Our target was argininosuccinate lyase from Rhodospirillales, with this sequence: MKNVAAKALLVVSSLFLMHGAALAGQQDFTIVNKTGYALKHIYVSENNNNSWDEDILGRDVLENGEYFEVSFGKAEKVCKWDMKVVYDDGESAVWSGLNLCQISKLTLKWNKNTGVTSAQTE

We began with this nanobody, numbered, like the target, straight along the chain: EVQLVESGGGVVQPGRSLRLSCAASGFTLSDYWMSWVRQAPGKGLEWIGDIAGRHIRRYNPSLKSLVTISRDDSTNTLYLQMNSLRAEDTAIYYCAKDFNRKTGDADLWGKGTLVTVSS

Predicted complex (target, then binder):
Amino acid sequence: MKNVAAKALLVVSSLFLMHGAALAGQQDFTIVNKTGYALKHIYVSENNNNSWDEDILGRDVLENGEYFEVSFGKAEKVCKWDMKVVYDDGESAVWSGLNLCQISKLTLKWNKNTGVTSAQTE
Amino acid sequence: EVQLVESGGGVVQPGRSLRLSCAASGFTLSDYWMSWVRQAPGKGLEWIGDIAGRHIRRYNPSLKSLVTISRDDSTNTLYLQMNSLRAEDTAIYYCAKDFNRKTGDADLWGKGTLVTVSS
Repeated sequence: MKNVAAKALLVVSSLFLMHGAALAGQQDFTIVNKTGYALKHIYVSENNNNSWDEDILGRDVLENGEYFEVSFGKAEKVCKWDMKVVYDDGESAVWSGLNLCQISKLTLKWNKNTGVTSAQTE
Repeated sequence: EVQLVESGGGVVQPGRSLRLSCAASGFTLSDYWMSWVRQAPGKGLEWIGDIAGRHIRRYNPSLKSLVTISRDDSTNTLYLQMNSLRAEDTAIYYCAKDFNRKTGDADLWGKGTLVTVSS
């Protein structure tokens, strides 16, 4: 169902874990579009779910340079999530097993030379 | 028949908390993208956040630390919890169905509930 790592690269250029910081059971993060293009859909679902659950953009479009906060319900305990982003032209990128309990910010970038969408975590 | 009715507004002192409710009739909240939007006196609409599905909420980054959106599917009611209220949070608060942040349009609006933060 979900394409694992197809057309996608997870770039962890400066991974630093803030052990015991604000990550205690919270999966909240900021999503930032720095791809240069508009994103039509951003789907998230629990890791290894056979289908995509929610488009966190709804009827909205996330323009280049825009960002917003994504929050989960207080009772949510799952840390590993899958994510799919879809550009206006229908091209997409997928990441599996993102540990949102350890990630506070995801910055999406596009490399025009390779055609690859990357996600920089913080 | 098909409507959204906000409640819970009123006069509150700075620093206090307030929970607003939005009761829906004629449709099931969990089937749609539902938003809280506010309008301060003399200002335009300000998107607060929304909820869709079971897991995910979106928030305006400037308000994230102050607000929490939740939904009770058994009563078909949407909630907005606001904390550490400030005078600039004085506004009419609306719930809206399928709100579009870019255009300011929604398929359905509540009539609003007024929150006044005053000492």

Computation, not measurement, supplied every structure and every verdict on whether a swap strengthened, weakened or maintained binding.

The first mutant carried R58E, in the binder's CDR2. The starting design had no reliable placement on the target, so R58 had no contacts we could assign. The swap was predicted to diminish binding. The mutant could not be placed reliably either, leaving no contacts to explain the result, and the starting design remained our template.

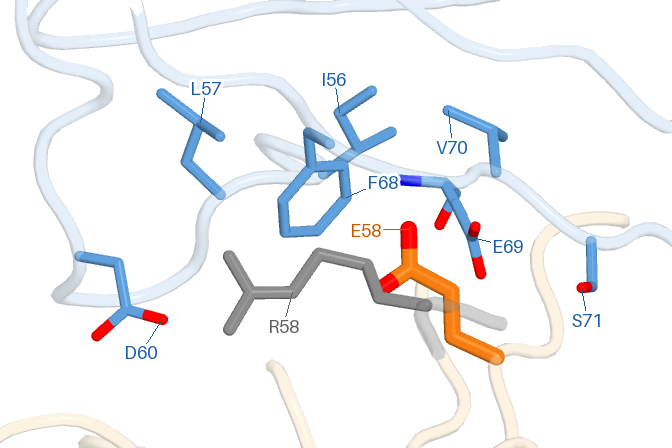
R58E is shown with the old side chain in gray, the new one in orange, and target residues, including D60, F68 and E69, in blue. Only one of the repeated predictions is pictured each time, with dashes for its possible hydrogen bonds; some don't hold up in repeat predictions, and the text doesn't count them.

Next came H55G, also in CDR2, where the histidine's partners were equally unknown. This mutant outperformed the template in silico and took its place. The binder now had a credible pose, in which G55 only grazed target S71 and F72. Perhaps glycine removed an obstructing side chain or let the loop bend more easily.

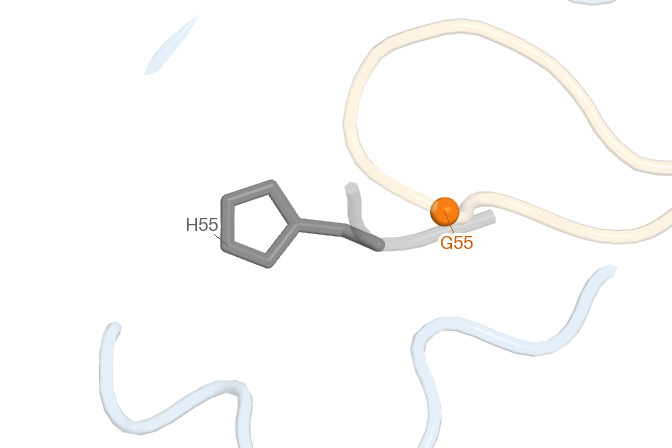
H55G is shown with the two binders overlaid and no target residue near enough to draw.

On that background came R57M. Binder R57 lay against target S71, making a backbone-to-backbone hydrogen bond and a further hydrogen bond with it. Predicted binding was improved, and M57 joined G55 in the template. Methionine kept the backbone pairing and the packing, so the extra bond was apparently dispensable, and an uncharged chain may have suited this strand better.

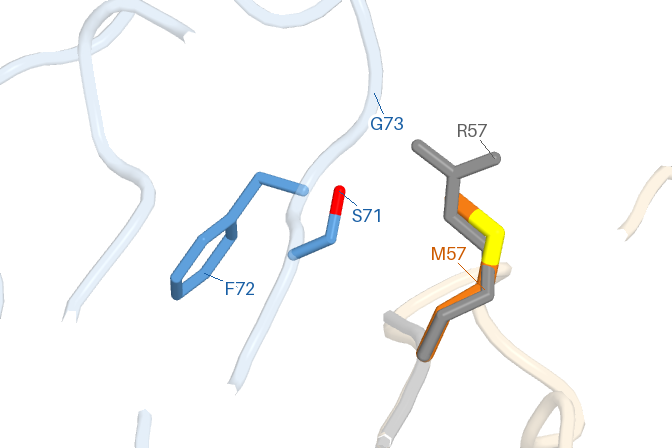
R57M is shown beside target S71, F72 and G73.

M57E then put an acid in place of that methionine on target S71. The mutant underperformed in silico. Glutamate kept the same local contacts, but binder G53 lost its backbone hydrogen bond to target E54, and binder R58 stopped packing against target D60. Negative charge near this acidic surface may have nudged the loop aside.

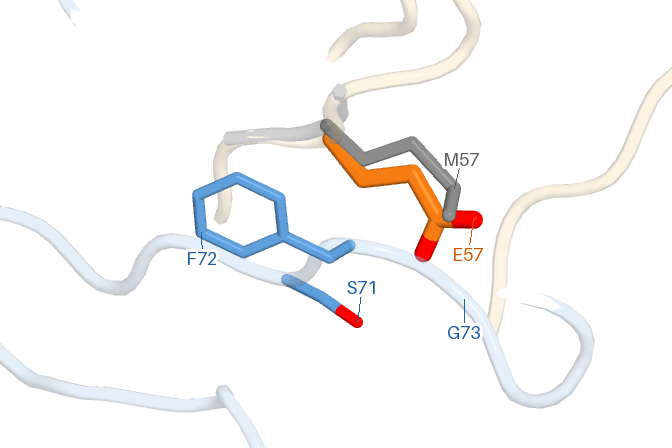
M57E is shown with target S71, F72 and G73.

Over in CDR3, D98G removed a side chain from a residue that rested on target R59 and shared a backbone hydrogen bond with it. Predicted binding was essentially unchanged, and the template kept D98. Glycine retained the bond without the packing, suggesting that the aspartate side chain added little.

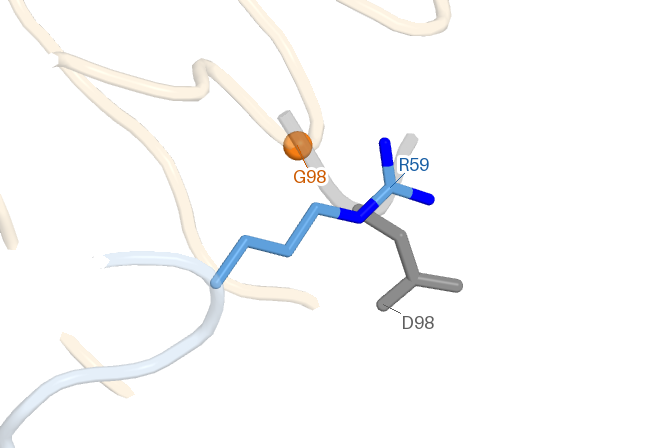
D98G is shown next to target R59.

R58N took us back to CDR2, where the template's arginine packed against target D60 and F68 and formed a salt bridge with D60. Predicted binding was sharply reduced, and no trustworthy pose remained. A short, polar asparagine probably could neither cover the aromatic ring nor replace the charge pairing.

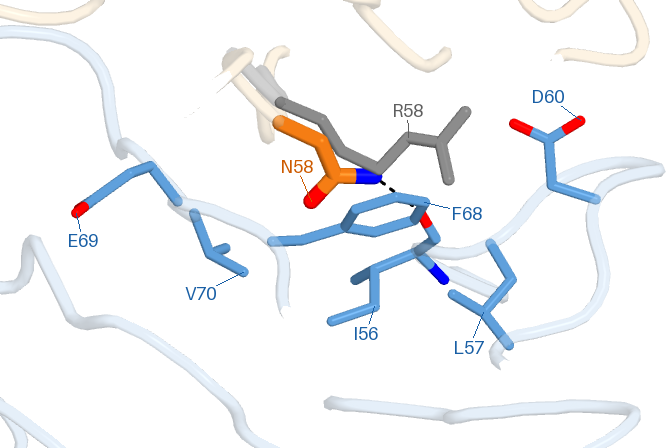
R58N is shown among target residues including I56, D60 and F68.

One position along was Y59N. The tyrosine paired its backbone with that of target E69 and leaned on target S71. This swap was predicted to diminish binding. Asparagine preserved the pairing and hydrogen-bonded to S71, but the packing went, as did the salt bridge from binder K64 to target D28. A small polar group seemed a poor substitute for the ring.

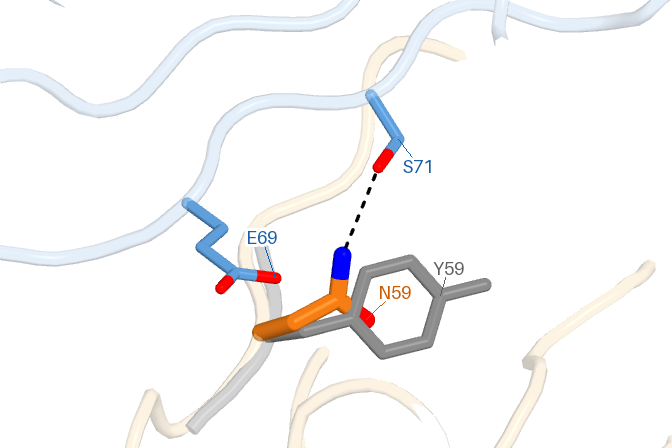
Y59N is shown with target E69 and S71.

D98I revisited the aspartate that sat against target R59. The mutant underperformed badly in silico and could not be docked with confidence, so contacts offered no explanation. Since glycine had been tolerated, the likelier problem was isoleucine's branched, greasy bulk rather than the missing charge.

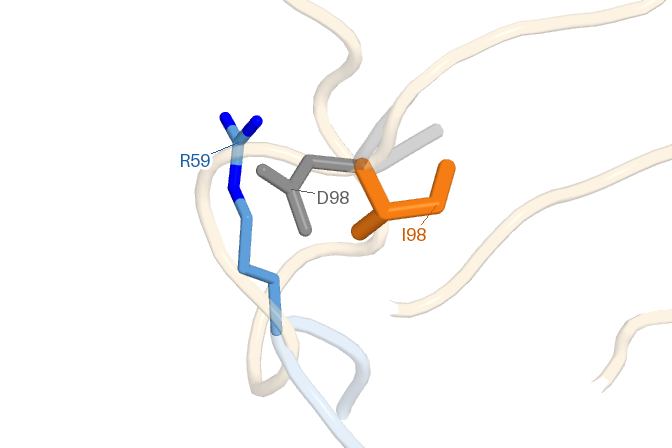
D98I is shown near target R59, with the two binders overlaid.

Further along CDR3, K102Y replaced a lysine that formed a salt bridge with target E66 and a hydrogen bond to the backbone of target V61. Predicted binding was reduced. Yet tyrosine touched target D60, V61, E63 and E66 and hydrogen-bonded to V61 and E66, while binder R101 gained a backbone hydrogen bond to D60. In such an acidic patch, positive charge was probably worth more than added contact.

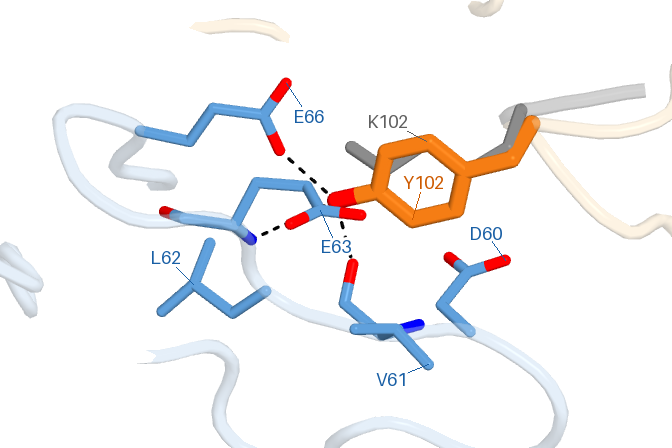
K102Y is shown with target D60, V61, E63 and E66.

With R58L, we returned to the arginine spanning target D60 and F68. This mutant roughly matched the template in silico, and R58 stayed. Leucine packed against F68 alone. Elsewhere, binder R101 gained hydrogen bonds to target D60 and V61, while binder D50 came close to the like-charged D60, binder K64 lost its salt bridge and binder D98 lost its packing. Set beside glutamate and asparagine, leucine suggested that nonpolar contact with F68 mattered most here, though the other shifts clouded that reading.

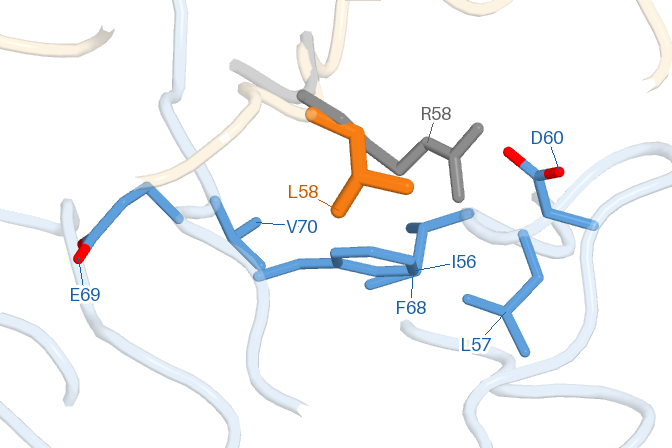
R58L is shown among target residues including L57, D60 and F68.

Y59H offered a different ring in place of the tyrosine that met target E69 and S71. The swap was predicted to diminish binding. Histidine held the backbone pairing with E69 but no longer rested on S71. Binder R101 gained a backbone hydrogen bond to target D60, while binder G53 lost its bond to target E54 and binder R58 its packing against D60. As with asparagine, the smaller side chain probably lacked tyrosine's reach.

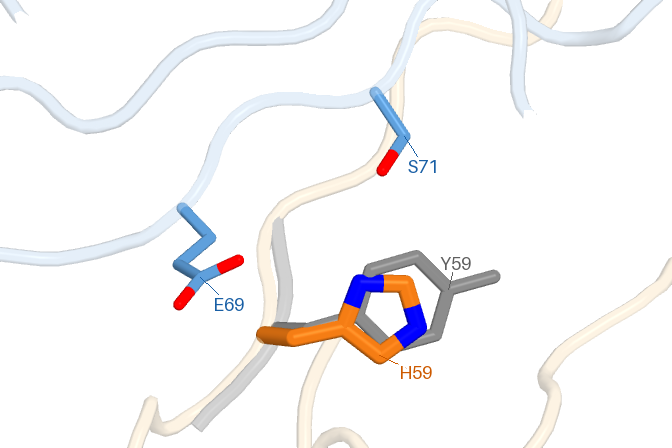
Y59H is shown beside target E69 and S71.

Then came M57W, at the methionine that paired with and lay against target S71. Predicted binding was greatly reduced, and the mutant had no dependable pose. A rigid indole may simply have been too large for a spot that accommodated flexible chains.

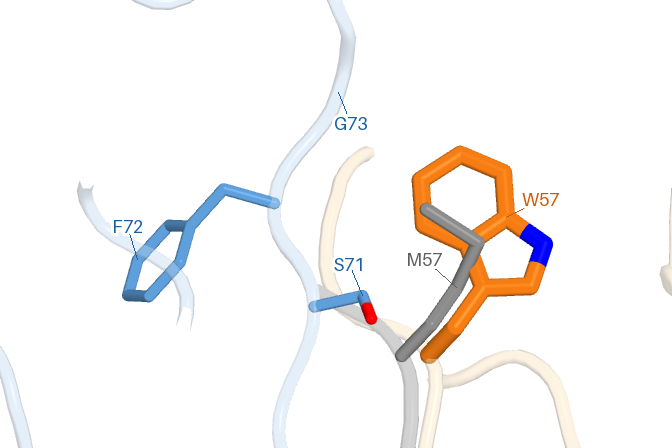
M57W is shown with target S71, F72 and G73.

R101Q changed a CDR3 arginine that packed against target D60 and formed salt bridges with target D60 and E66. The mutant underperformed in silico. Glutamine still touched D60 and hydrogen-bonded to it, but the salt bridges were gone, along with binder G53's bond to target E54 and binder R58's packing against D60. Again, neutral hydrogen bonds seemed unable to stand in for charge.

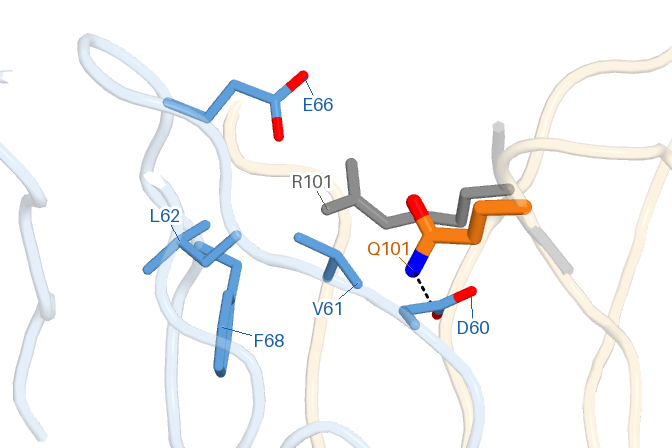
R101Q is shown with target residues including D60, V61 and E66.

In CDR2, R54F replaced an arginine that formed a salt bridge with target D53 and met target E54 through packing and a backbone hydrogen bond. The swap was predicted to boost binding greatly, and F54 entered the template. Phenylalanine lay across target E54 and D55. Binder K102 gained a salt bridge to target D60, while binder G53 lost its bond to E54 and binder R101 its packing against D60. A flat ring may have fitted this loop better, acidic though it was, but the contacts did not fully explain so large a gain.

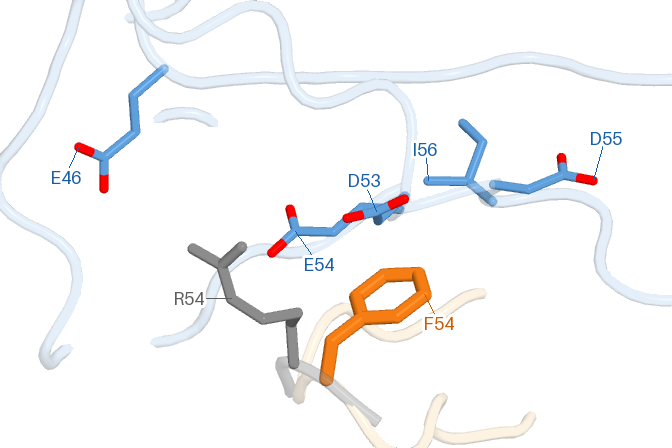
R54F is shown with target residues including D53, E54 and D55.

In CDR1, W33I exchanged a tryptophan that covered target I56 and G58. Predicted binding was reduced. Isoleucine reached only I56. Binder A52, G53 and F54 gained contacts with target E54, but F54 left target D55, and binder K102 lost its links to target D60 and V61. The broad indole had probably helped seat the neighboring loops.

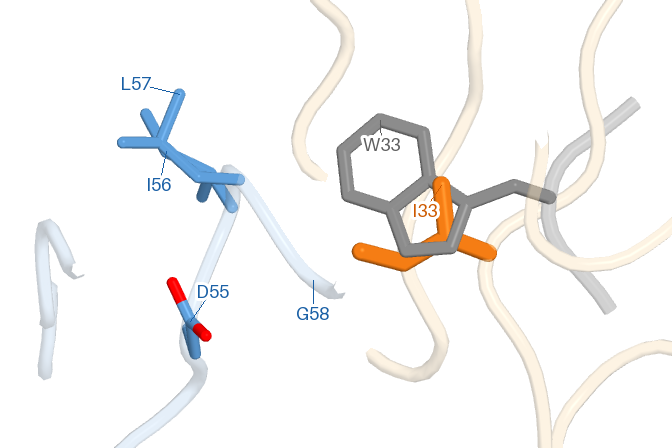
W33I is shown with target D55, I56, L57 and G58.

The best design overall thus carried R54F, H55G and R57M, had a confidently modelled interface, and far outperformed the start in silico: EVQLVESGGGVVQPGRSLRLSCAASGFTLSDYWMSWVRQAPGKGLEWIGDIAGFGIMRYNPSLKSLVTISRDDSTNTLYLQMNSLRAEDTAIYYCAKDFNRKTGDADLWGKGTLVTVSS

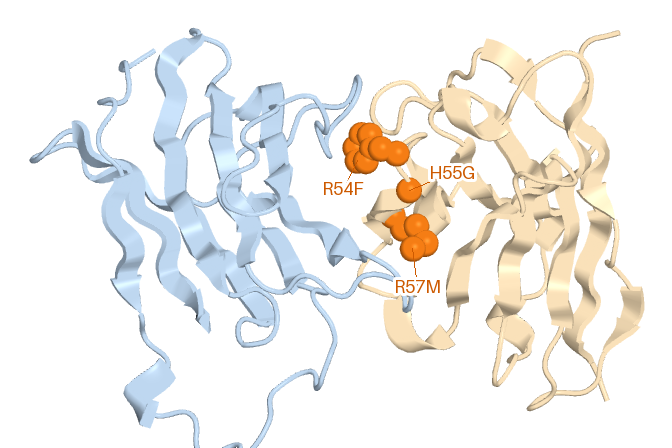
The whole final complex is shown with the target in pale blue, the binder in pale orange, and side chains that differ from the start as orange spheres.

So what did this target want from a binder? Along its strand, the predictions favored backbone pairing with target S71 and E69, through a flexible, uncharged methionine at binder position 57 and a tyrosine at 59. Between them, position 58 did best with arginine or leucine, both able to lie on target F68. Against the target loop from E54 to G58, the predictions favored aromatic rings at binder positions 33 and 54, with glycine at 55. Near target D60 and E66, they favored the positive charges of binder R101 and K102. Binder W47, I56, P61, K64 and D107 also made modelled contacts but were never varied.

The predictions argued against charge or great bulk at binder position 57, glutamate or asparagine at 58, smaller side chains at 33 and 59, isoleucine at 98, and neutral replacements at 101 and 102.